Biochemist: The target is a Clostridia protein containing a transcriptional coactivator p15 (PC4) C-terminal domain, possibly just one domain of it: MVVKNGEITKTFGVISEGKWNKEVNLISWNGRKEQIDIRGWNDTHTECAKGVVLSLEEAKALRDILNGMEL

The starting antibody Fv is: VH: QVQLQQPGTDLVKPGASVKLSCKASGYTFTDYKTHWVKQRPGQGLEWIGNIYPGDGETNQNEKFKNKATLTVDKSSSTAYMHLSSLTSEDSAVYYCAIRNNETFYWGQGTTLTVSS VL: DIVMTQSQKFMSTSVGDRVSVTCKASQNVFNMVAWYQQKPGQSPKALIYSASKRASGVPDRFTGSGSGTDFTLTISDVQSEDLTEYFCEQNFLSPVTFGGGTKLEIK

Predicted starting complex, target first:
């Protein structure tokens, strides 16, 4: 899928490199306010898989959940 | 433990072809792209391309499109790079690598010498 | 292709010094820059990823900074084993590209 109206405004990191490169970024979709985004990208950042958009509060909740896990 | 094992050296004649190997262990081979990188003495590192072993899909640097062909053998967890029409400019160390934690984890490299 | 430029091929320093190696990208690569160390006869060793995060097992005297187009690897309290070569790498836009390298030498 060609990502036509999404703009990466900041990158945080790459979780893994596989078929898609799973990344955590700030993205502005359709010119809207940038939000935290977790999804796979191709090597040129021109196509992406389906992902999850998180508010800052949702990201904090996810951080707390992950920190409580035995990983 | 992640290991990428490559033969240490290979000597070939100009005009020939060579198939360089990279045997993976310590991770799920089909889940990570395998990258290939060239390093000539006194020159920097040049990314050749990668292959996703799960489906064989490749992405290659345009500079190497007609020089290198990337393949995998899933049953032996081995990646291969075929280099054709060899010249002295192909004499280099060739690394295979995977990305772990956003950086390359490198094989030990194969030193290819193309000599008449 | 994104060009990664390390403007100084050689830098002189002394053990105990603080030294900074710079790298410039020809366009925005955000924080998707890594730094590698390479000793003669060895494969590269990862030092820094995501511009500023240390790879596992890397001493804390190695720090990375920068974003966008300007990146710096800083070595505080230089040790004799640090007198070798350093490369930057961008992984934002394929093809992956590397800087030309900076050799750190004894003063």
């Amino acid at each position: 899928m060609v990502v036509k109206n999404g703009e990466i405004t900041k990158t945080f990191g790459v979780i893994s490199e596989g078929k898609w490169n799973k990344e955590v970024n700030l993205i502005s979709w359709n010119g809207r306010k940038e939000q935290i985004d977790i999804r796979g990208w191709n090597d040129t950042h021109t196509e992406c898989a389906k992902g999850v958009v998180l508010s800052l509060e949702e990201a904090k909740a996810l951080r707390d959940i992950l920190n409580g896990m035995e990983l | 433990q992640v290991q990428l094992q490559q033969p240490g050296t290979d000597l070939v004649k100009p005009g020939a072809s060579v198939k360089l190997s990279c045997k993976a262990s310590g991770y799920t081979f089909t889940d990570y792209k395998t990258h290939w990188v060239k390093q000539r003495p006194g020159q920097g590192l040049e990314w050749i391309g990668n292959i996703y072993p799960g489906d064989g899909e490749t992405n290659q640097n345009e500079k190497f499109k007609n020089k290198a062909t990337l393949t995998v053998d899933k049953s032996s967890s081995t990646a291969y790079m075929h280099l054709s029409s060899l010249t002295s400019e192909d004499s280099a160390v060739y690394y295979c690598a995977i990305r772990n934690n956003e950086t390359f984890y490198w094989g030990q490299g194969t030193t290819l010498t193309v000599s008449s | 292709d994104i060009v990664m430029t390390q403007s100084q091929k050689f830098m002189s320093t002394s053990v105990g010094d603080r030294v900074s190696v710079t790298c410039k990208a020809s366009q925005n690569v955000f924080n998707m820059v890594a730094w590698y160390q390479q000793k003669p006869g060895q494969s590269p060793k990862a030092l820094i990823y995501s511009a500023s995060k240390r790879a596992s097992g890397v001493p804390d005297r190695f720090t990375g900074s920068g974003s966008g187009t300007d990146f710096t690897l800083t070595i505080s309290d230089v040790q004799s084993e640090d007198l070798t070569e350093y490369f930057c790498e961008q992984n934002f836009l394929s093809p992956v590209t590397f800087g030309g390298g900076t050799k750190l030498e004894i003063k």

How does it sit?

Structural biologist: Every structure and binding outcome here is a computational estimate, and none has been measured. Numbering runs sequentially along each chain, and residues without VH or VL are the target's.

VL CDR1 lies along the strand from I8 to F12, and VH E102 meets G13 and V14. VH K33, H35 and R99 surround E17, while VH D55 and E57 form salt bridges with K19 in the following loop. VL CDR3 runs along the D43–H45 loop, with VH K33 and N50 also holding D43.

Biochemist: Is VH Y52F/VL M32E bad news for binding?

Structural biologist: Yes, predicted binding is weaker. VH F52 still rests on G18 and K19, but VL E32 keeps only T11, losing methionine's contact with H45. Hydrogen bonds from VH E102 to V14 and from the VL N31 backbone to T11 also go. A carboxylate may suit this spot poorly, though the substitutions aren't separated.

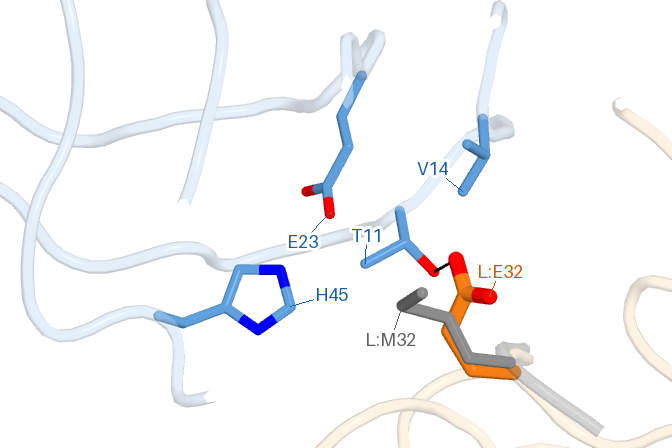
VL M32E beside target T11, V14, E23 and H45, with the old side chain gray, the new one orange and the target blue. Dashes in these pictures mark polar contacts in a single prediction; the text counts only contacts that most of the models share.

Biochemist: What does VH R99E/VL M32F do to the strength of the complex?

Structural biologist: It weakens it greatly in the prediction, leaving no reliable pose. VH R99 paired with E17 in CDR3, and glutamate would put like charges together. A rigid ring might also fit badly where VL M32 touched T11 and H45.

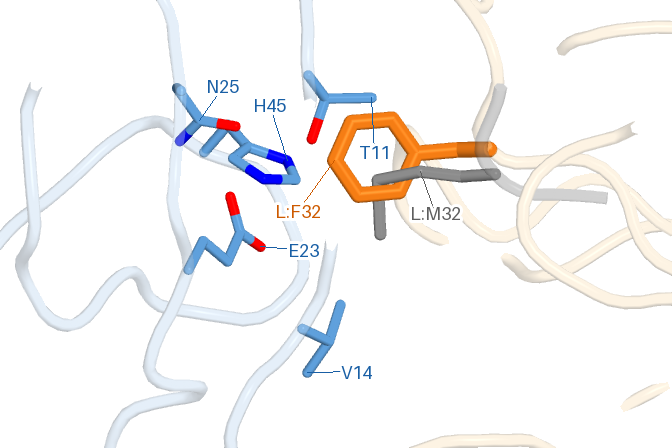
VL M32F with target T11, V14, E23, N25 and H45.

Biochemist: Is VH Y32F/VL N31P/VL S94N harmful or helpful?

Structural biologist: Very harmful, by the prediction, and the mutant can't be placed with confidence. VH Y32 only grazed E17, but VL N31 hydrogen-bonded to T11 and F12, and VL S94 to the D43 backbone. Proline lacks both asparagine's amide and a backbone NH, making it a plausible culprit.

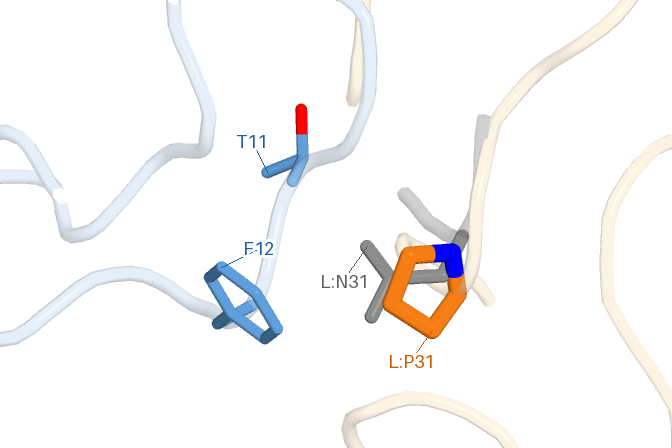
VL N31P with target T11 and F12.

Biochemist: Does VH N50D/D55E/E102D spell trouble?

Structural biologist: Yes, expected binding falls sharply, with no dependable pose. In CDR2, VH N50 hydrogen-bonded to D43, which aspartate would probably repel. The other substitutions keep their charge but change their reach, toward K19 from VH 55 and the V14 backbone from VH 102.

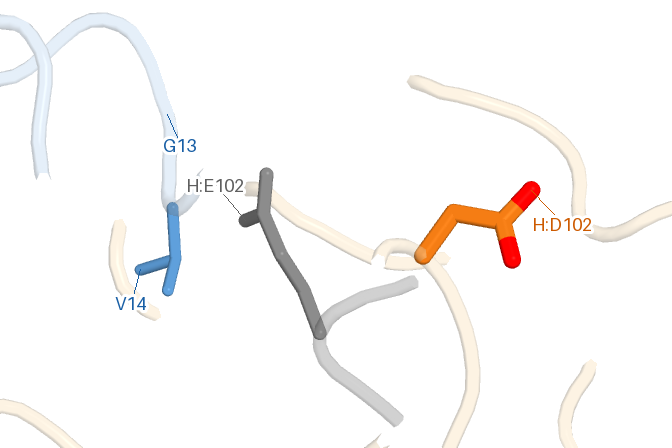
VH E102D laid onto the parent's pose, with target G13 and V14.

Biochemist: How does VH N50W/VH Y52D/VL F92L affect the strength of the complex?

Structural biologist: The modelled complex is far weaker and its arrangement uncertain. Tryptophan brings bulk where VH N50 met D43, and the mutant gives up the rings of VH Y52, against G18 and K19, and VL F92, against H45. Any of these could matter.

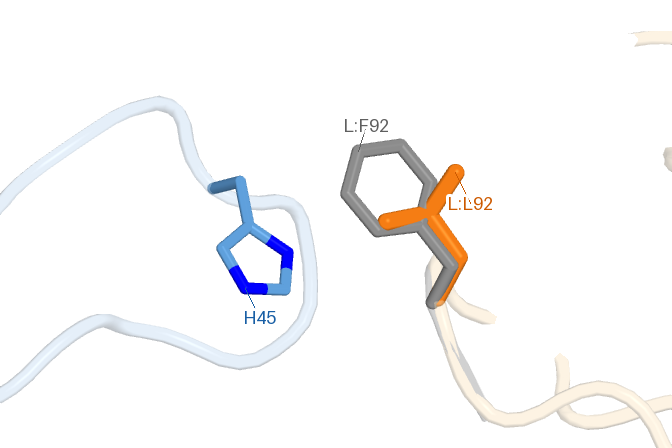
VL F92L laid onto the parent's pose, with target H45.

Biochemist: Does VH Y52Q/VL L93I/VL S94N help or harm?

Structural biologist: It is predicted to do considerable harm, and no convincing pose emerges. VH 52 loses its flat face against G18 and K19. Isoleucine moves the branching of VL L93, which touched T44, and asparagine enlarges VL S94, perhaps crowding its close backbone pairing with D43.

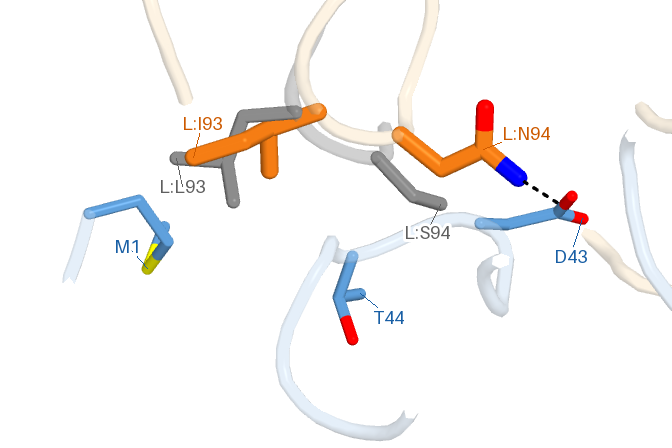
VL S94N and L93I with target M1, D43 and T44.

Biochemist: Is VH Y52F/R99K/E102N bad news?

Structural biologist: No, neither good nor bad in the prediction. VH F52 keeps the packing on G18 and K19, so the hydroxyl looks dispensable. VH K99 touches E17 without the salt bridge, and VH N102 touches V14 without the hydrogen bond. A new bond from VH N59 to D43 may compensate.

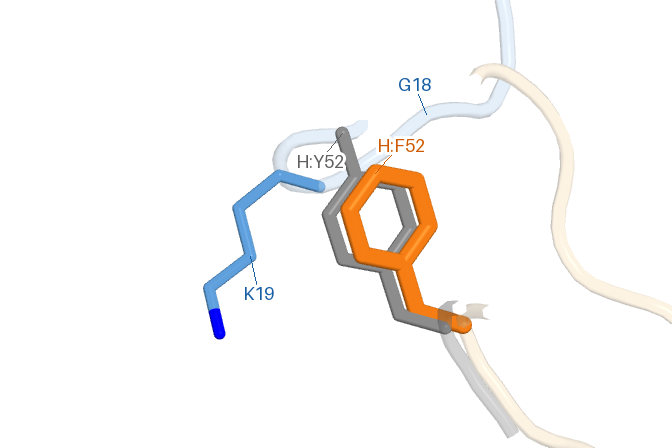
VH Y52F with target G18 and K19.

Biochemist: What does VH E102Q do to the complex?

Structural biologist: It strengthens the predicted complex, and this mutant becomes the parent. Glutamine still packs on G13 and V14 and bonds to the V14 backbone. Elsewhere, VH K33 gains hydrogen bonds to N21 and the E17 backbone, and VL N91 gains one to E17. Keeping the length while dropping the charge probably suits an acidic neighborhood.

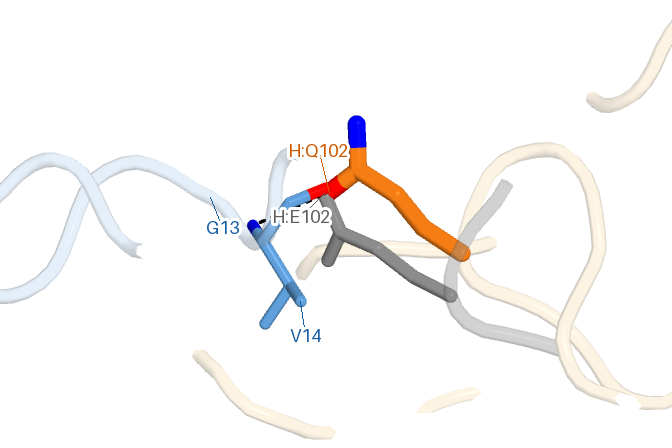
VH E102Q with target G13 and V14.

Biochemist: Is VH Y52N/D55L helpful or harmful?

Structural biologist: Very harmful to computed binding, with no trustworthy pose. Both residues held the K19 loop, VH Y52 by packing and VH D55 by a salt bridge. Asparagine offers less surface and leucine no charge, so that hold is probably undermined.

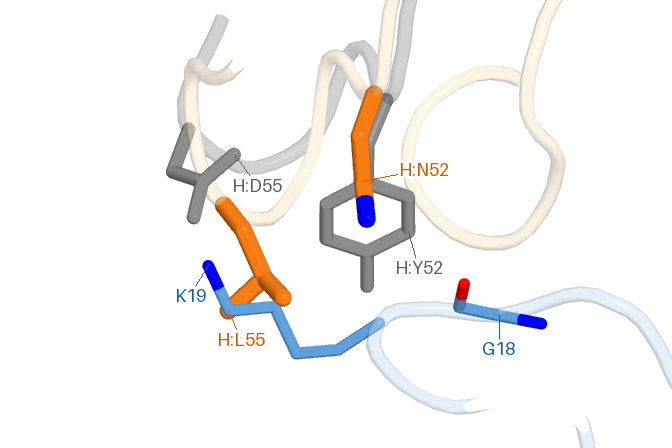
VH D55L and Y52N laid onto the parent's pose, with target G18 and K19.

Biochemist: Is VL N31I bad for binding?

Structural biologist: Yes, predicted binding drops. Isoleucine packs on T11 and F12 but makes none of asparagine's hydrogen bonds to them. VL M32 also loses H45, and the newly gained bonds to E17 disappear. This stretch of exposed backbone seems to prefer a polar partner.

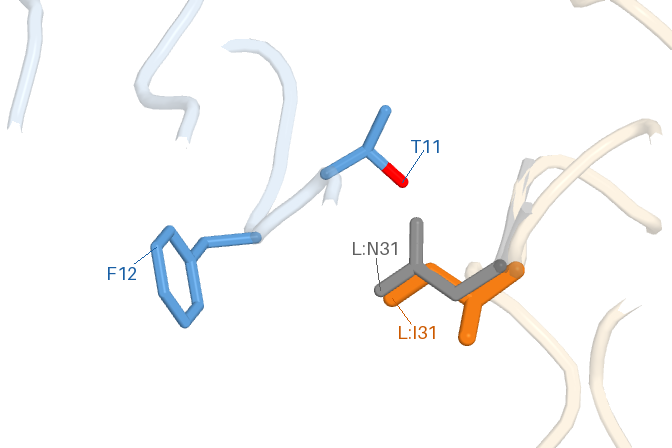
VL N31I with target T11 and F12.

Biochemist: What happens to the strength of the complex with VL N31W?

Structural biologist: It falls steeply in the prediction, and the pose is unresolved. A large indole probably can't fit where the small amide bonded to T11 and F12.

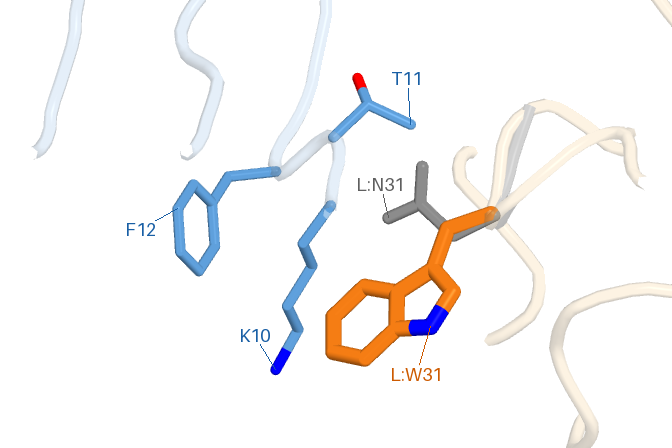
VL N31W with target K10, T11 and F12.

Biochemist: Is VH R99F/VL S94A harmful or helpful?

Structural biologist: Helpful, as modelled, and both substitutions enter the parent. VH F99 trades the salt bridge with E17 for packing across V14 and E17. VL A94 keeps the packing and backbone hydrogen bond with D43, which evidently need no hydroxyl. VL F92 loses a contact with M1.

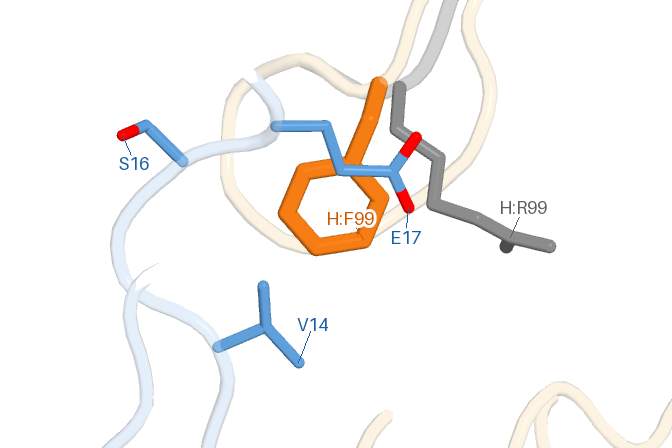
VH R99F with target V14, S16 and E17.

Biochemist: Is reverting with VH F99R bad news?

Structural biologist: No, predicted binding is about level, and the parent keeps phenylalanine. Arginine regains the E17 salt bridge and gives up V14, which VH Q102 now packs against. Either side chain serves, hinting that VL S94A contributed to the previous gain, although its contacts don't show how.

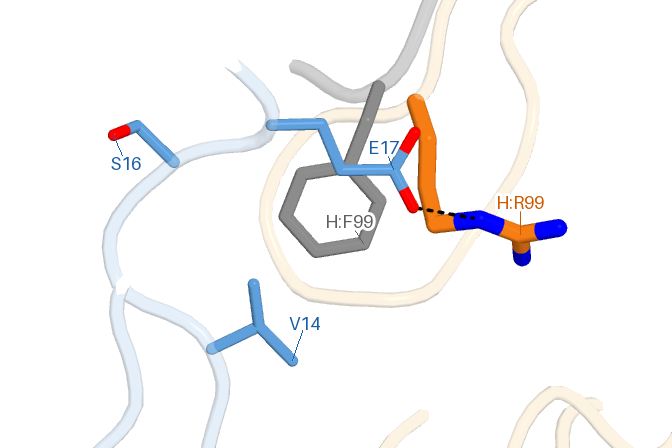
VH F99R with target V14, S16 and E17.

Biochemist: What does VH Y32I/VL F30I/VL Y49L do to the strength of the complex?

Structural biologist: It raises the predicted strength, giving a new parent. VL I30 covers just T9 and K10, while VL M32 picks up I8. VL N31 gains K10 and keeps a bond to the T11 backbone, losing its other bonds to T11. VH 32 goes from packing on S16 to grazing E17, and VH K33 gains G18. Framework position VL 49 has no steady contact either way. The smaller side chains may let the loops resettle, but I can't credit any one.

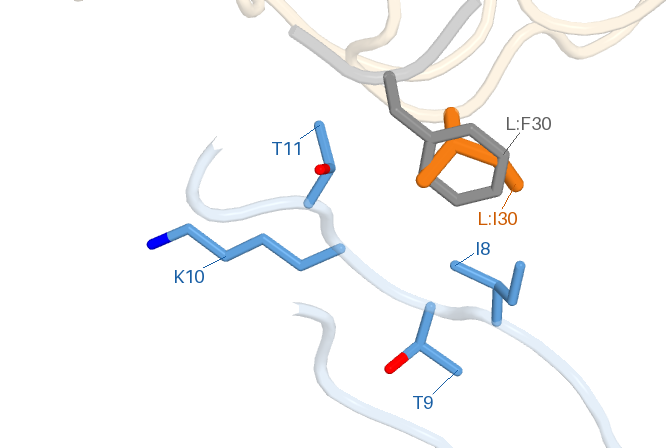
VL F30I with target I8, T9, K10 and T11.

Biochemist: Does VL N91Q harm or help?

Structural biologist: Neither; it is computed to be roughly neutral and isn't kept. Both amides merely brush H45 from CDR3, so the extra length appears to find nothing useful.

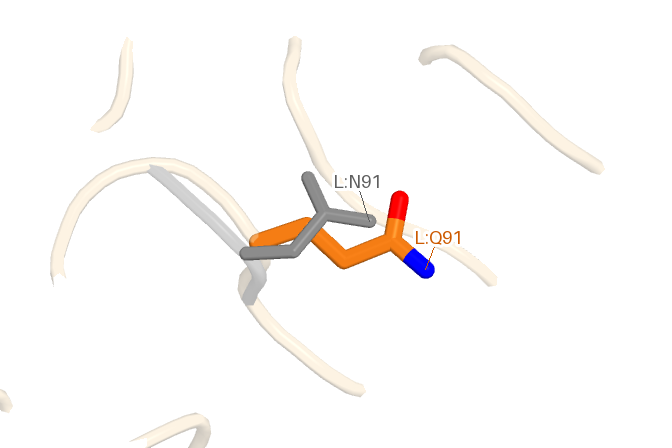
VL N91Q, with no target residue close enough to be drawn.

Biochemist: Is VH I32Y/VH Q102E/VL I30F bad news?

Structural biologist: Yes, expected binding is weaker. VL F30 again spans I8 to T11, but VL M32 loses I8 and VL N31 loses K10. VH 32 still only grazes E17, and VH E102 has no steady contact where glutamine bonded to V14. That fits the earlier preference for glutamine, though the other reversions may contribute.

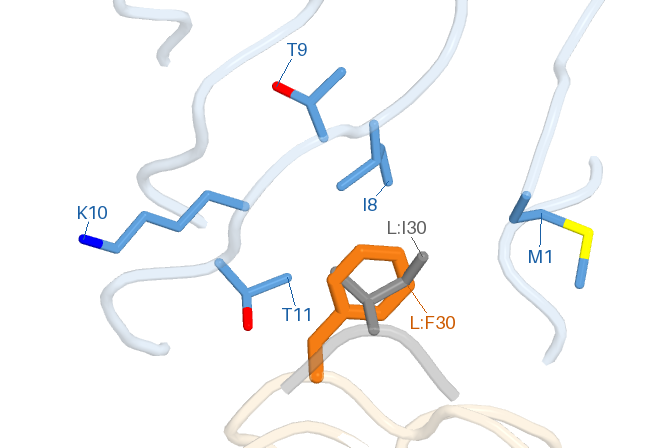
VL I30F with target M1, I8, T9, K10 and T11.

Biochemist: How does VL N31K/S50R/L93E change the strength of the complex?

Structural biologist: It lowers the predicted strength greatly. VL K31 hardly reaches T11, losing asparagine's backbone bond there and its packing on K10. In CDR2, VL R50 bonds to the F12 backbone and packs on G13, which serine only skimmed, and VL E93 still touches T44. But VL I30 loses T9 and VL M32 loses I8, suggesting that CDR1 is dislodged.

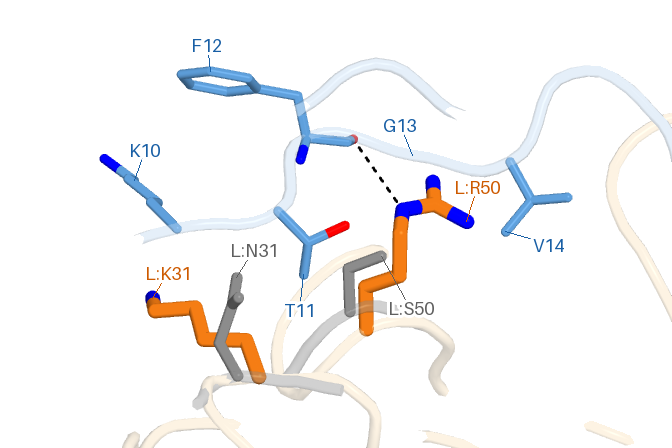
VL S50R and N31K with target K10, T11, F12, G13 and V14.

Biochemist: Which design comes out best?

Structural biologist: The one carrying VH Y32I/R99F/E102Q and VL F30I/Y49L/S94A. Its interface is confidently modelled, and its predicted binding is far better than at the start: VH: QVQLQQPGTDLVKPGASVKLSCKASGYTFTDIKTHWVKQRPGQGLEWIGNIYPGDGETNQNEKFKNKATLTVDKSSSTAYMHLSSLTSEDSAVYYCAIFNNQTFYWGQGTTLTVSS VL: DIVMTQSQKFMSTSVGDRVSVTCKASQNVINMVAWYQQKPGQSPKALILSASKRASGVPDRFTGSGSGTDFTLTISDVQSEDLTEYFCEQNFLAPVTFGGGTKLEIK

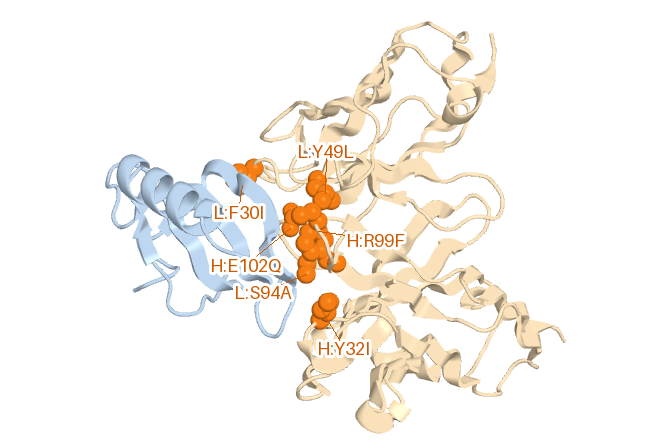
The final complex, with the target pale blue, the binder pale orange and side chains that differ from the start as orange spheres.

Biochemist: So what does this target want from a binder?

Structural biologist: Along the I8–V14 strand, the predictions favor asparagine at VL 31 and neutral glutamine at VH 102, both bonding to target backbone, with hydrophobic VL I30 and M32 alongside. At E17, the best design keeps VH K33 and H35 as hydrogen-bond partners, while VH 99 accepts phenylalanine or arginine. The K19 loop appears to want an aromatic ring at VH 52 and the acids VH D55 and E57. The D43–H45 loop is served by VH K33 and N50, VL F92 and L93, and a small residue at VL 94.

The clearest thing to avoid is a hydrophobic or bulky replacement for VL N31. The predictions also disfavor acids at VH 50, VH 99 or VL 32, a nonaromatic VH 52 and asparagine at VL 94, but those appear only in combined mutants, so their individual costs are uncertain.